Editing a nanobody against a Sulfurospirillum coiled coil protein

The target is a coiled coil domain-containing protein from Sulfurospirillum, possibly a single domain of it.

Target sequence: MSDKELYIQKIQSEINEWKAQIELFRAKASSATADAKISINNNIKAFEEKVEEGKAKLEELSKSTESTFDSMKKTFETKWEIIKTAIKDTTKKLNA

Starting nanobody, numbered sequentially like the target: EVQLVESGGGLVQAGGSLRLSCVASGIINSLQYAAWYRQPPGNERDWVATITLATEKYADSVKGRFTVSRDNAKNTLYLQMNSLEPEDTATYYCWDLLADIWGQGTLVTVSS

Co-folded model of the target and the binder:
Amino acid sequence: MSDKELYIQKIQSEINEWKAQIELFRAKASSATADAKISINNNIKAFEEKVEEGKAKLEELSKSTESTFDSMKKTFETKWEIIKTAIKDTTKKLNA
Amino acid sequence: EVQLVESGGGLVQAGGSLRLSCVASGIINSLQYAAWYRQPPGNERDWVATITLATEKYADSVKGRFTVSRDNAKNTLYLQMNSLEPEDTATYYCWDLLADIWGQGTLVTVSS
């Protein structure tokens, strides 16, 4: 499996993990106070948008040539790690 | 319209310190998931630091020297930069994840 294919598999797995974490956020919202519910729902909406953006970026990356892959990957990663961190941190906060 | 405005940049000697501010105006999510990036002259924008609800993360090149923080009451994100090096010379940008917007940037120049 090429380096590009391995990277795309990694990102797809992370997208699937995010979807699962978003479902946990929905469950927390159902039992939250009114104020916490509003905050959780706003985060859910934003994270769903980021999941859809990630899927679109992944498709662009999968179509890249070998000569452009490293540059596109680097650009993609500038925001990807922040989004991943934000979702994981929110999950930990809600579980604590 | 939502805007981010960075300030606090300037010329500083190596080893010195600066504190950058990023003020959010308009309707935004209070910079709850936000980051600092920097763009050295002639280079691409690089990640510097991230702040979320409970986590602060830093690029290896700035760990131990830079601290990101947030004042929710003022809708302001901060970057405290200590022990500055010439390699830290760049235009610094803040970015809000939920709104997906950038500020206009503030220039930091570190002279040897």

Every structure and every effect on binding described here is a computed prediction, not a measurement.

The first candidate changes the binder's Asp100 to Glu. In the starting design, which is the current lead, this CDR3 aspartate forms salt bridges with the target's Lys50 and Lys79 and lies near the target's like-charged Glu53. The edit is computed to be unfavorable. The model cannot place the variant reliably, so there are no new contacts to read. Since the charge is unchanged, the extra methylene may carry the carboxylate out of position between the lysines.

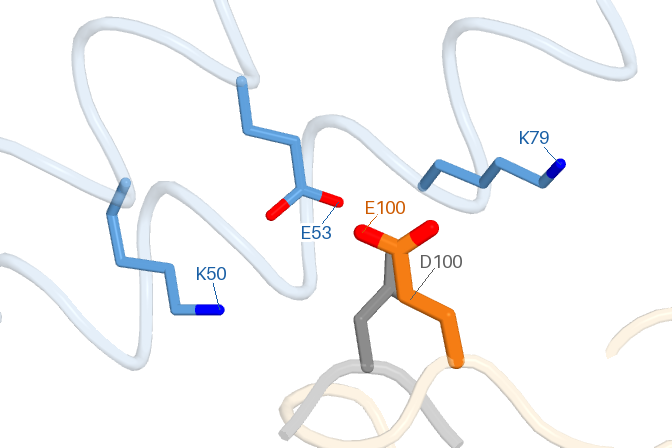
Asp100 to Glu beside the target's Lys50, Glu53 and Lys79, with the old side chain in gray, the new one in orange and target residues in blue. In every panel, a dashed line is a polar contact in that particular model; the text goes by what most predictions agree on, which may be fewer bonds.

Next comes Thr55 to His, in CDR2. The threonine rests against the target's Thr85 and hydrogen bonds to its Asp89 through both backbone and side chain. The prediction is unfavorable, and the binding geometry is left uncertain. An imidazole ring probably cannot reproduce the short reach of a hydroxyl to that carboxylate.

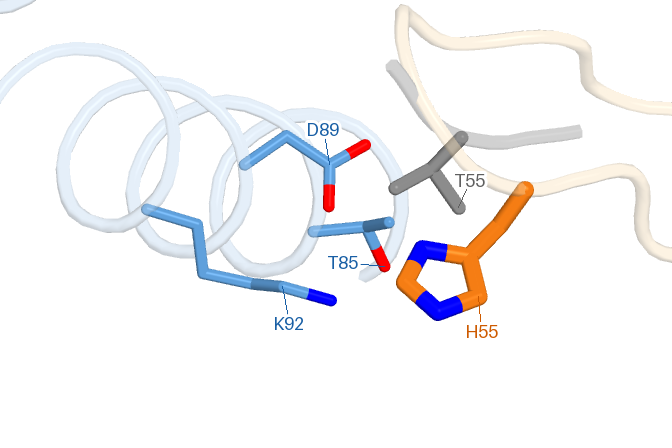
Thr55 to His, shown with the target's Thr85, Asp89 and Lys92.

One position earlier, the edit is Ala54 to Tyr. The alanine touches the target only through a backbone hydrogen bond to Asp89. This candidate is computed to be favorable and becomes the current lead. Tyrosine keeps that bond and lies against the target's Asp89, Lys92 and Lys93. Elsewhere, the binder's Tyr37 gains a hydrogen bond to the side chain of the target's Thr78, while the binder's Leu97 loses touch with the target's Ile82. Lysine has a long hydrocarbon stem, and the ring likely covers surface there that alanine cannot reach.

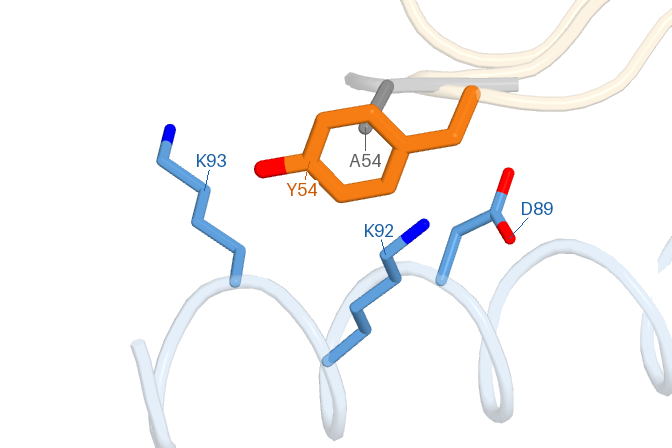
Ala54 to Tyr, shown with the target's Asp89, Lys92 and Lys93.

With Tyr54 in place, the next candidate takes Tyr33 to Val. This CDR1 tyrosine sits against the target's Phe47 and Ala86 and hydrogen bonds to its Thr90. Here the computed effect is unfavorable. Valine reaches only Ala86, and the binder's Leu53 loses its backbone bond and packing with the target's Asp89. Valine seems too short to span the nonpolar patch to Phe47.

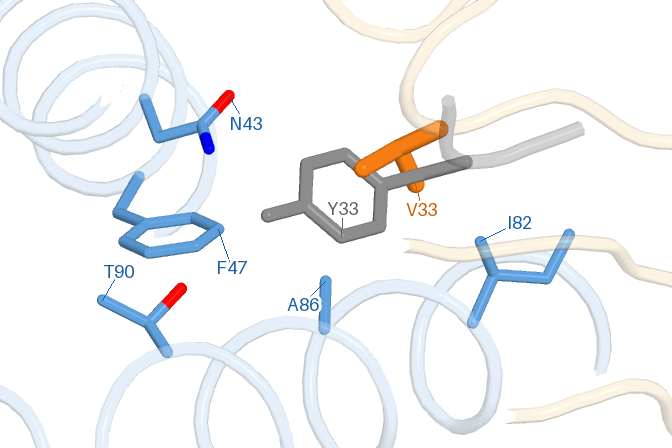
Tyr33 to Val among the target's Asn43, Phe47, Ile82, Ala86 and Thr90.

In CDR3, the binder's Leu97 contacts the target's Lys50 and Ile83, and the edit is Leu97 to Ile. The swap is computed to be unfavorable, and the variant settles into no dependable arrangement on the target. The two residues are isomers, so shape is the natural suspect: isoleucine branches right beside the backbone, leucine one carbon farther out.

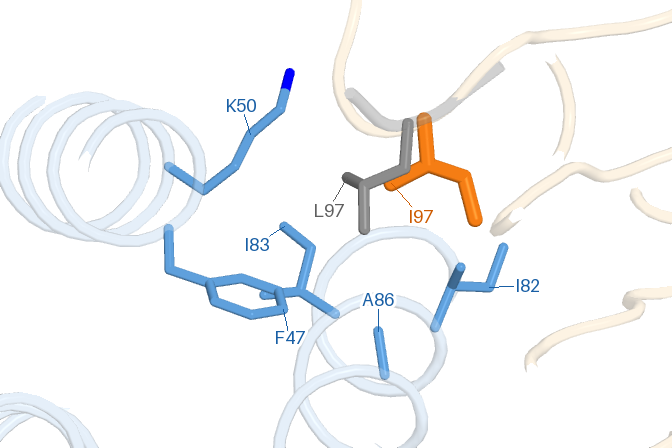
Leu97 to Ile, with the target's Phe47, Lys50, Ile82, Ile83 and Ala86.

Another candidate changes Tyr33 to Arg, replacing the ring that meets the target's Phe47 and Ala86 and the hydroxyl that bonds to its Thr90. The computed result is strongly unfavorable. No trustworthy structure of the complex emerges. A flexible, charged side chain is plausibly a poor match for a nonpolar patch, where it would have to shed water with little in return.

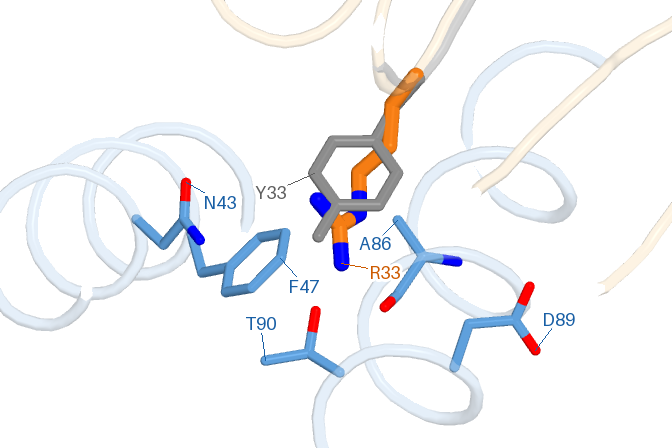
Tyr33 to Arg, with the variant laid onto the earlier design's pose near the target's Asn43, Phe47, Ala86, Asp89 and Thr90.

Leu97 to Val puts a smaller side chain where leucine meets the target's Lys50 and Ile83. It is computed to be unfavorable. Valine touches the target's Ile82 instead and makes a backbone hydrogen bond to Lys50, and the neighboring Leu98 picks up the target's Ala46 and Phe47. However, the binder's Tyr33 loses Phe47, its Tyr37 loses packing against the target's Thr78, and its Asp46 loses a salt bridge to the target's Lys74. Valine and isoleucine both branch early, which suggests that this site prefers leucine's shape and reach.

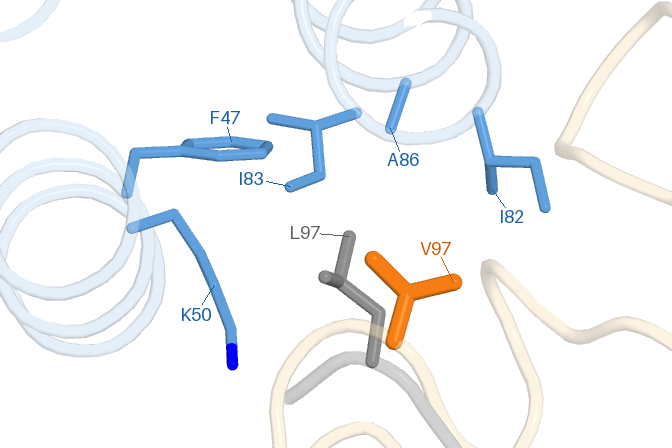
Leu97 to Val, with the target's Phe47, Lys50, Ile82, Ile83 and Ala86.

The edit Tyr33 to Phe removes the hydroxyl that bonds to the target's Thr90 from the ring lying against Phe47 and Ala86. The computed effect is favorable, and the current lead now carries Phe33 and Tyr54. The ring keeps both packing partners, though the hydrogen bond is gone. The binder's Leu97 trades the target's Lys50 for Ile82, its Leu98 gains the target's Ala46, and the salt bridge from binder Asp46 to target Lys74 is lost. Taken with valine and arginine, this suggests that the ring is what matters, and that the hydroxyl may cost more to bury than its bond repays.

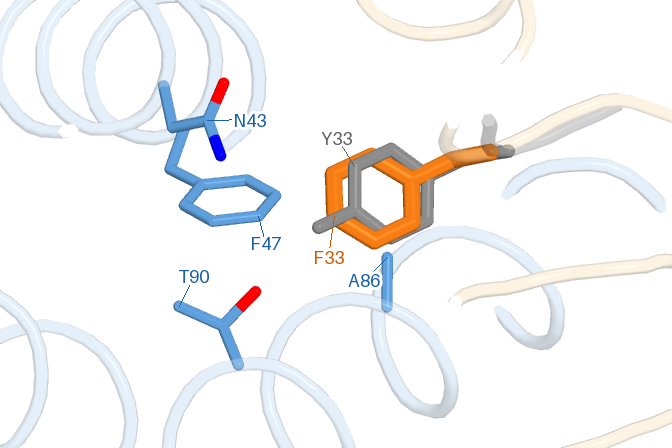
Tyr33 to Phe, shown with the target's Asn43, Phe47, Ala86 and Thr90.

Also in CDR1, Asn29 to Ser alters a residue with no consistent target contact in the current lead. The edit is computed to be about neutral and is not kept. Serine finds no lasting partner either, as fits an exchange of small polar residues that probably face solvent.

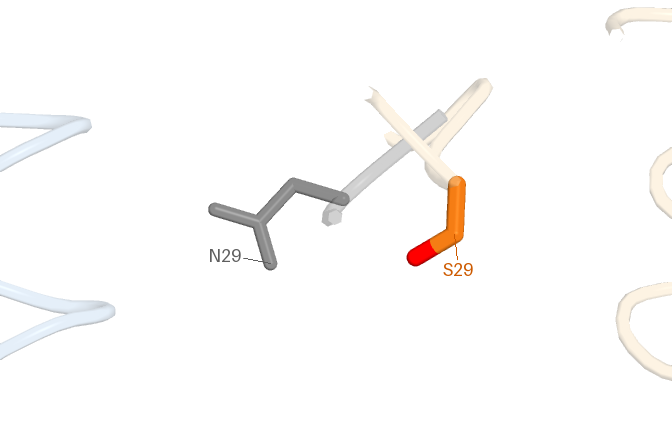
Asn29 to Ser, with the old binder laid onto the new pose and no target residue near enough to draw.

Its neighbor likewise has no stable hold on the target, and here the edit is Ile28 to Gln. The prediction is essentially unchanged, so isoleucine stays. Glutamine forms no persistent contact, which may be why going from nonpolar to polar matters so little.

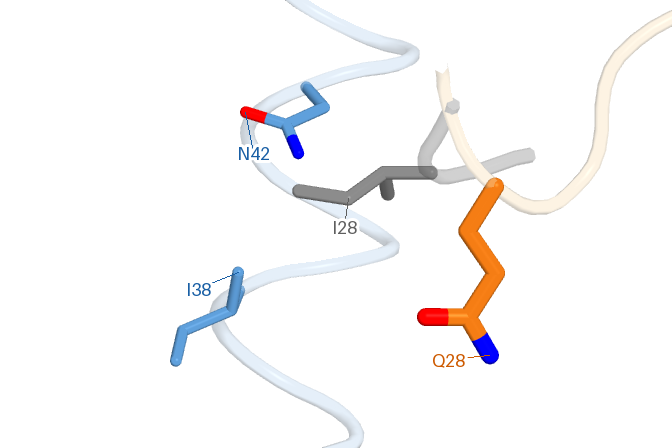
Ile28 to Gln near the target's Ile38 and Asn42.

Back in CDR2, Thr55 to Ile replaces the residue that touches the target's Thr85 and hydrogen bonds to its Asp89. This candidate is computed to be unfavorable. Isoleucine leans on both residues, but the side-chain and backbone bonds to Asp89 disappear. The hydrogen bond from binder Tyr37 also shifts from the side chain of target Thr78 to its backbone. As with histidine, the likely lesson is that Asp89 needs a small, well-placed donor here.

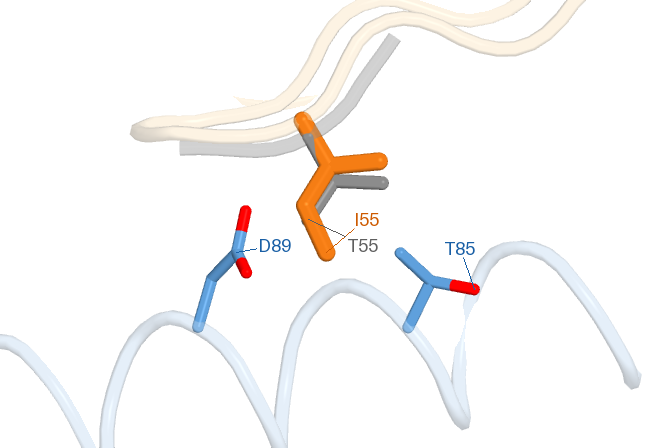
Thr55 to Ile beside the target's Thr85 and Asp89.

The binder's Leu53 bonds to the target's Asp89 through its backbone and lies against both Asp89 and Lys93. Changing Leu53 to Arg is computed to be unfavorable. Arginine keeps these contacts and adds a salt bridge to Asp89, but it brings positive charge close to Lys93. The binder's Phe33 now touches Asp89 and its Asp46 pairs again with the target's Lys74, yet its Thr55 loses its hydrogen bonds to Asp89 and its Leu98 leaves the target's Ala46. The new salt bridge seems not to repay the repulsion and the disruption of existing bonds.

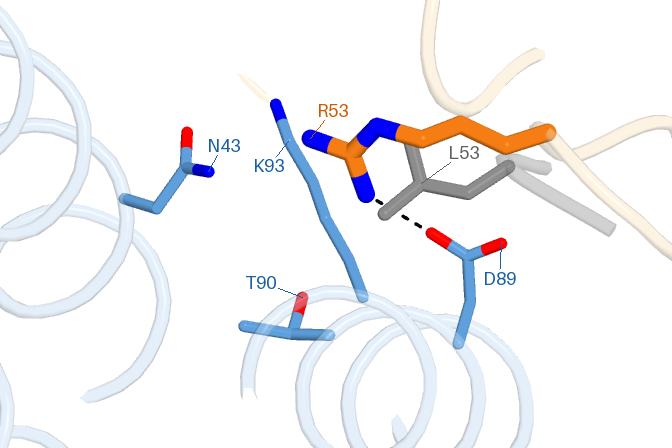
Leu53 to Arg among the target's Asn43, Asp89, Thr90 and Lys93.

Next door, Tyr54 to Arg replaces the ring that covers the target's Asp89, Lys92 and Lys93. The computation finds this unfavorable. Only the backbone bond to Asp89 remains, as with the original alanine. Lost packing is the simplest explanation, and the nearby lysines may discourage a positive side chain from settling there.

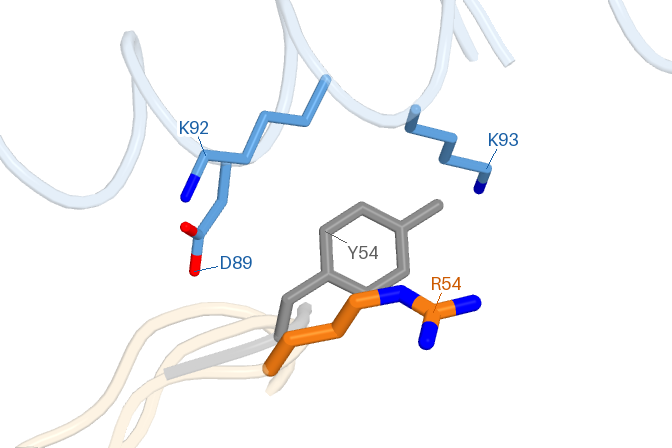
Tyr54 to Arg, with the target's Asp89, Lys92 and Lys93.

In CDR3, the edit Leu98 to Tyr enlarges a residue that touches the target's Asn43 and Ala46. Its computed effect is unfavorable. Tyrosine keeps Ala46 but meets the target's Asn42 in place of Asn43. The binder's Phe33 picks up Asn43, and its Leu97 moves from the target's Ile82 to Lys50. The contacts offer no clear cause, though the bulky ring may nudge the loop away from a better fit.

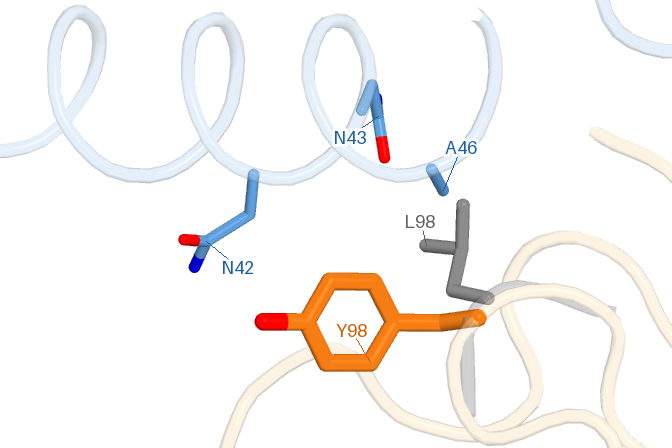
Leu98 to Tyr beside the target's Asn42, Asn43 and Ala46.

Tyr54 to Glu puts a negative charge in place of the ring lying along the target's Asp89, Lys92 and Lys93. The candidate is computed to be unfavorable. Glutamate retains the backbone bond to Asp89 and forms a salt bridge with Lys92, but the packing is gone. Alanine, arginine and glutamate all trail tyrosine, so broad surface contact appears to count for more here than either charge.

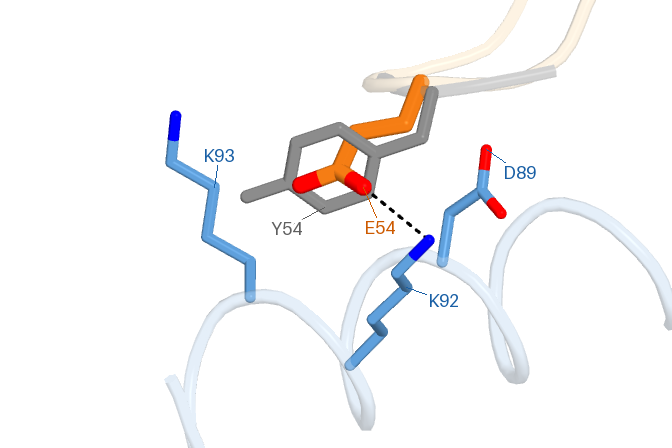
Tyr54 to Glu, with the target's Asp89, Lys92 and Lys93.

Leu98 to Asn places an amide where leucine rests against the target's Asn43 and Ala46. This edit is computed to be favorable and joins the current lead. Asparagine gives up that packing and hydrogen bonds to Asn43, which the binder's Phe33 now also touches. Because the Phe33 contact appears with Tyr98 too, the compact side chain and its hydrogen bond are the more likely source of the gain.

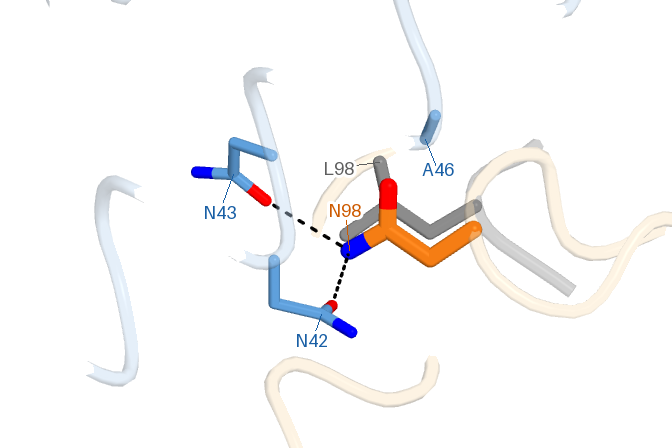
Leu98 to Asn beside the target's Asn42, Asn43 and Ala46.

That candidate is the best overall, combining Ala54 to Tyr, Tyr33 to Phe and Leu98 to Asn. It is computed to be far more favorable than the start, with an interface predicted at moderate confidence.

Final sequence: EVQLVESGGGLVQAGGSLRLSCVASGIINSLQFAAWYRQPPGNERDWVATITLYTEKYADSVKGRFTVSRDNAKNTLYLQMNSLEPEDTATYYCWDLNADIWGQGTLVTVSS

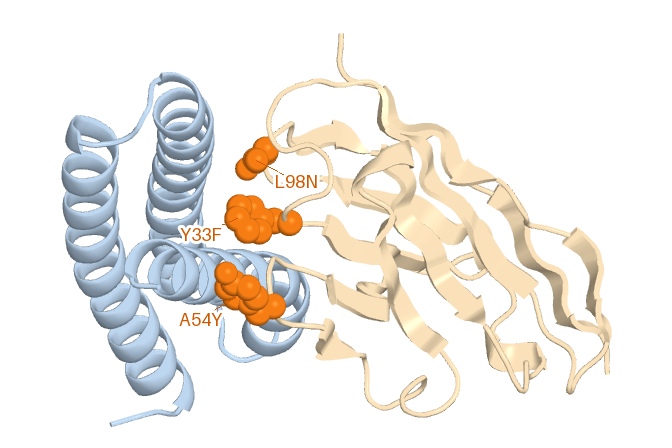
The whole final complex, with the target in pale blue, the binder in pale orange and side chains that differ from the start as orange spheres.

On this helical target, the predictions favor a nonpolar center with well-placed polar groups around it. The center calls for an aromatic ring without a hydroxyl at binder position 33 and leucine at 97, against the target's Phe47, Ala86 and Ile83. The binder's Tyr37, Thr50 and Trp95, which go untested, cover the target's Ile82. The target's Asp89 anchors CDR2 through the backbone of residues 53 to 55 and the hydroxyls of Thr52 and Thr55, with Leu53 and Tyr54 covering the lysines beside it. In CDR3, the preferred residues are a small amide at 98 for the target's Asn43 and a short acid at 100 for its Lys50 and Lys79. Binder positions 28 and 29 tolerate the edits tried, although both reach the target in the final model, so that freedom may not carry over.

The predictions disfavor a small or charged residue at 33, early branching at 97, a large ring at 98, a longer acid at 100 and loss of the hydroxyl at 55. They also argue against charged residues at 53 and 54, where a new salt bridge does not make up for the hydrogen bonds or packing it displaces.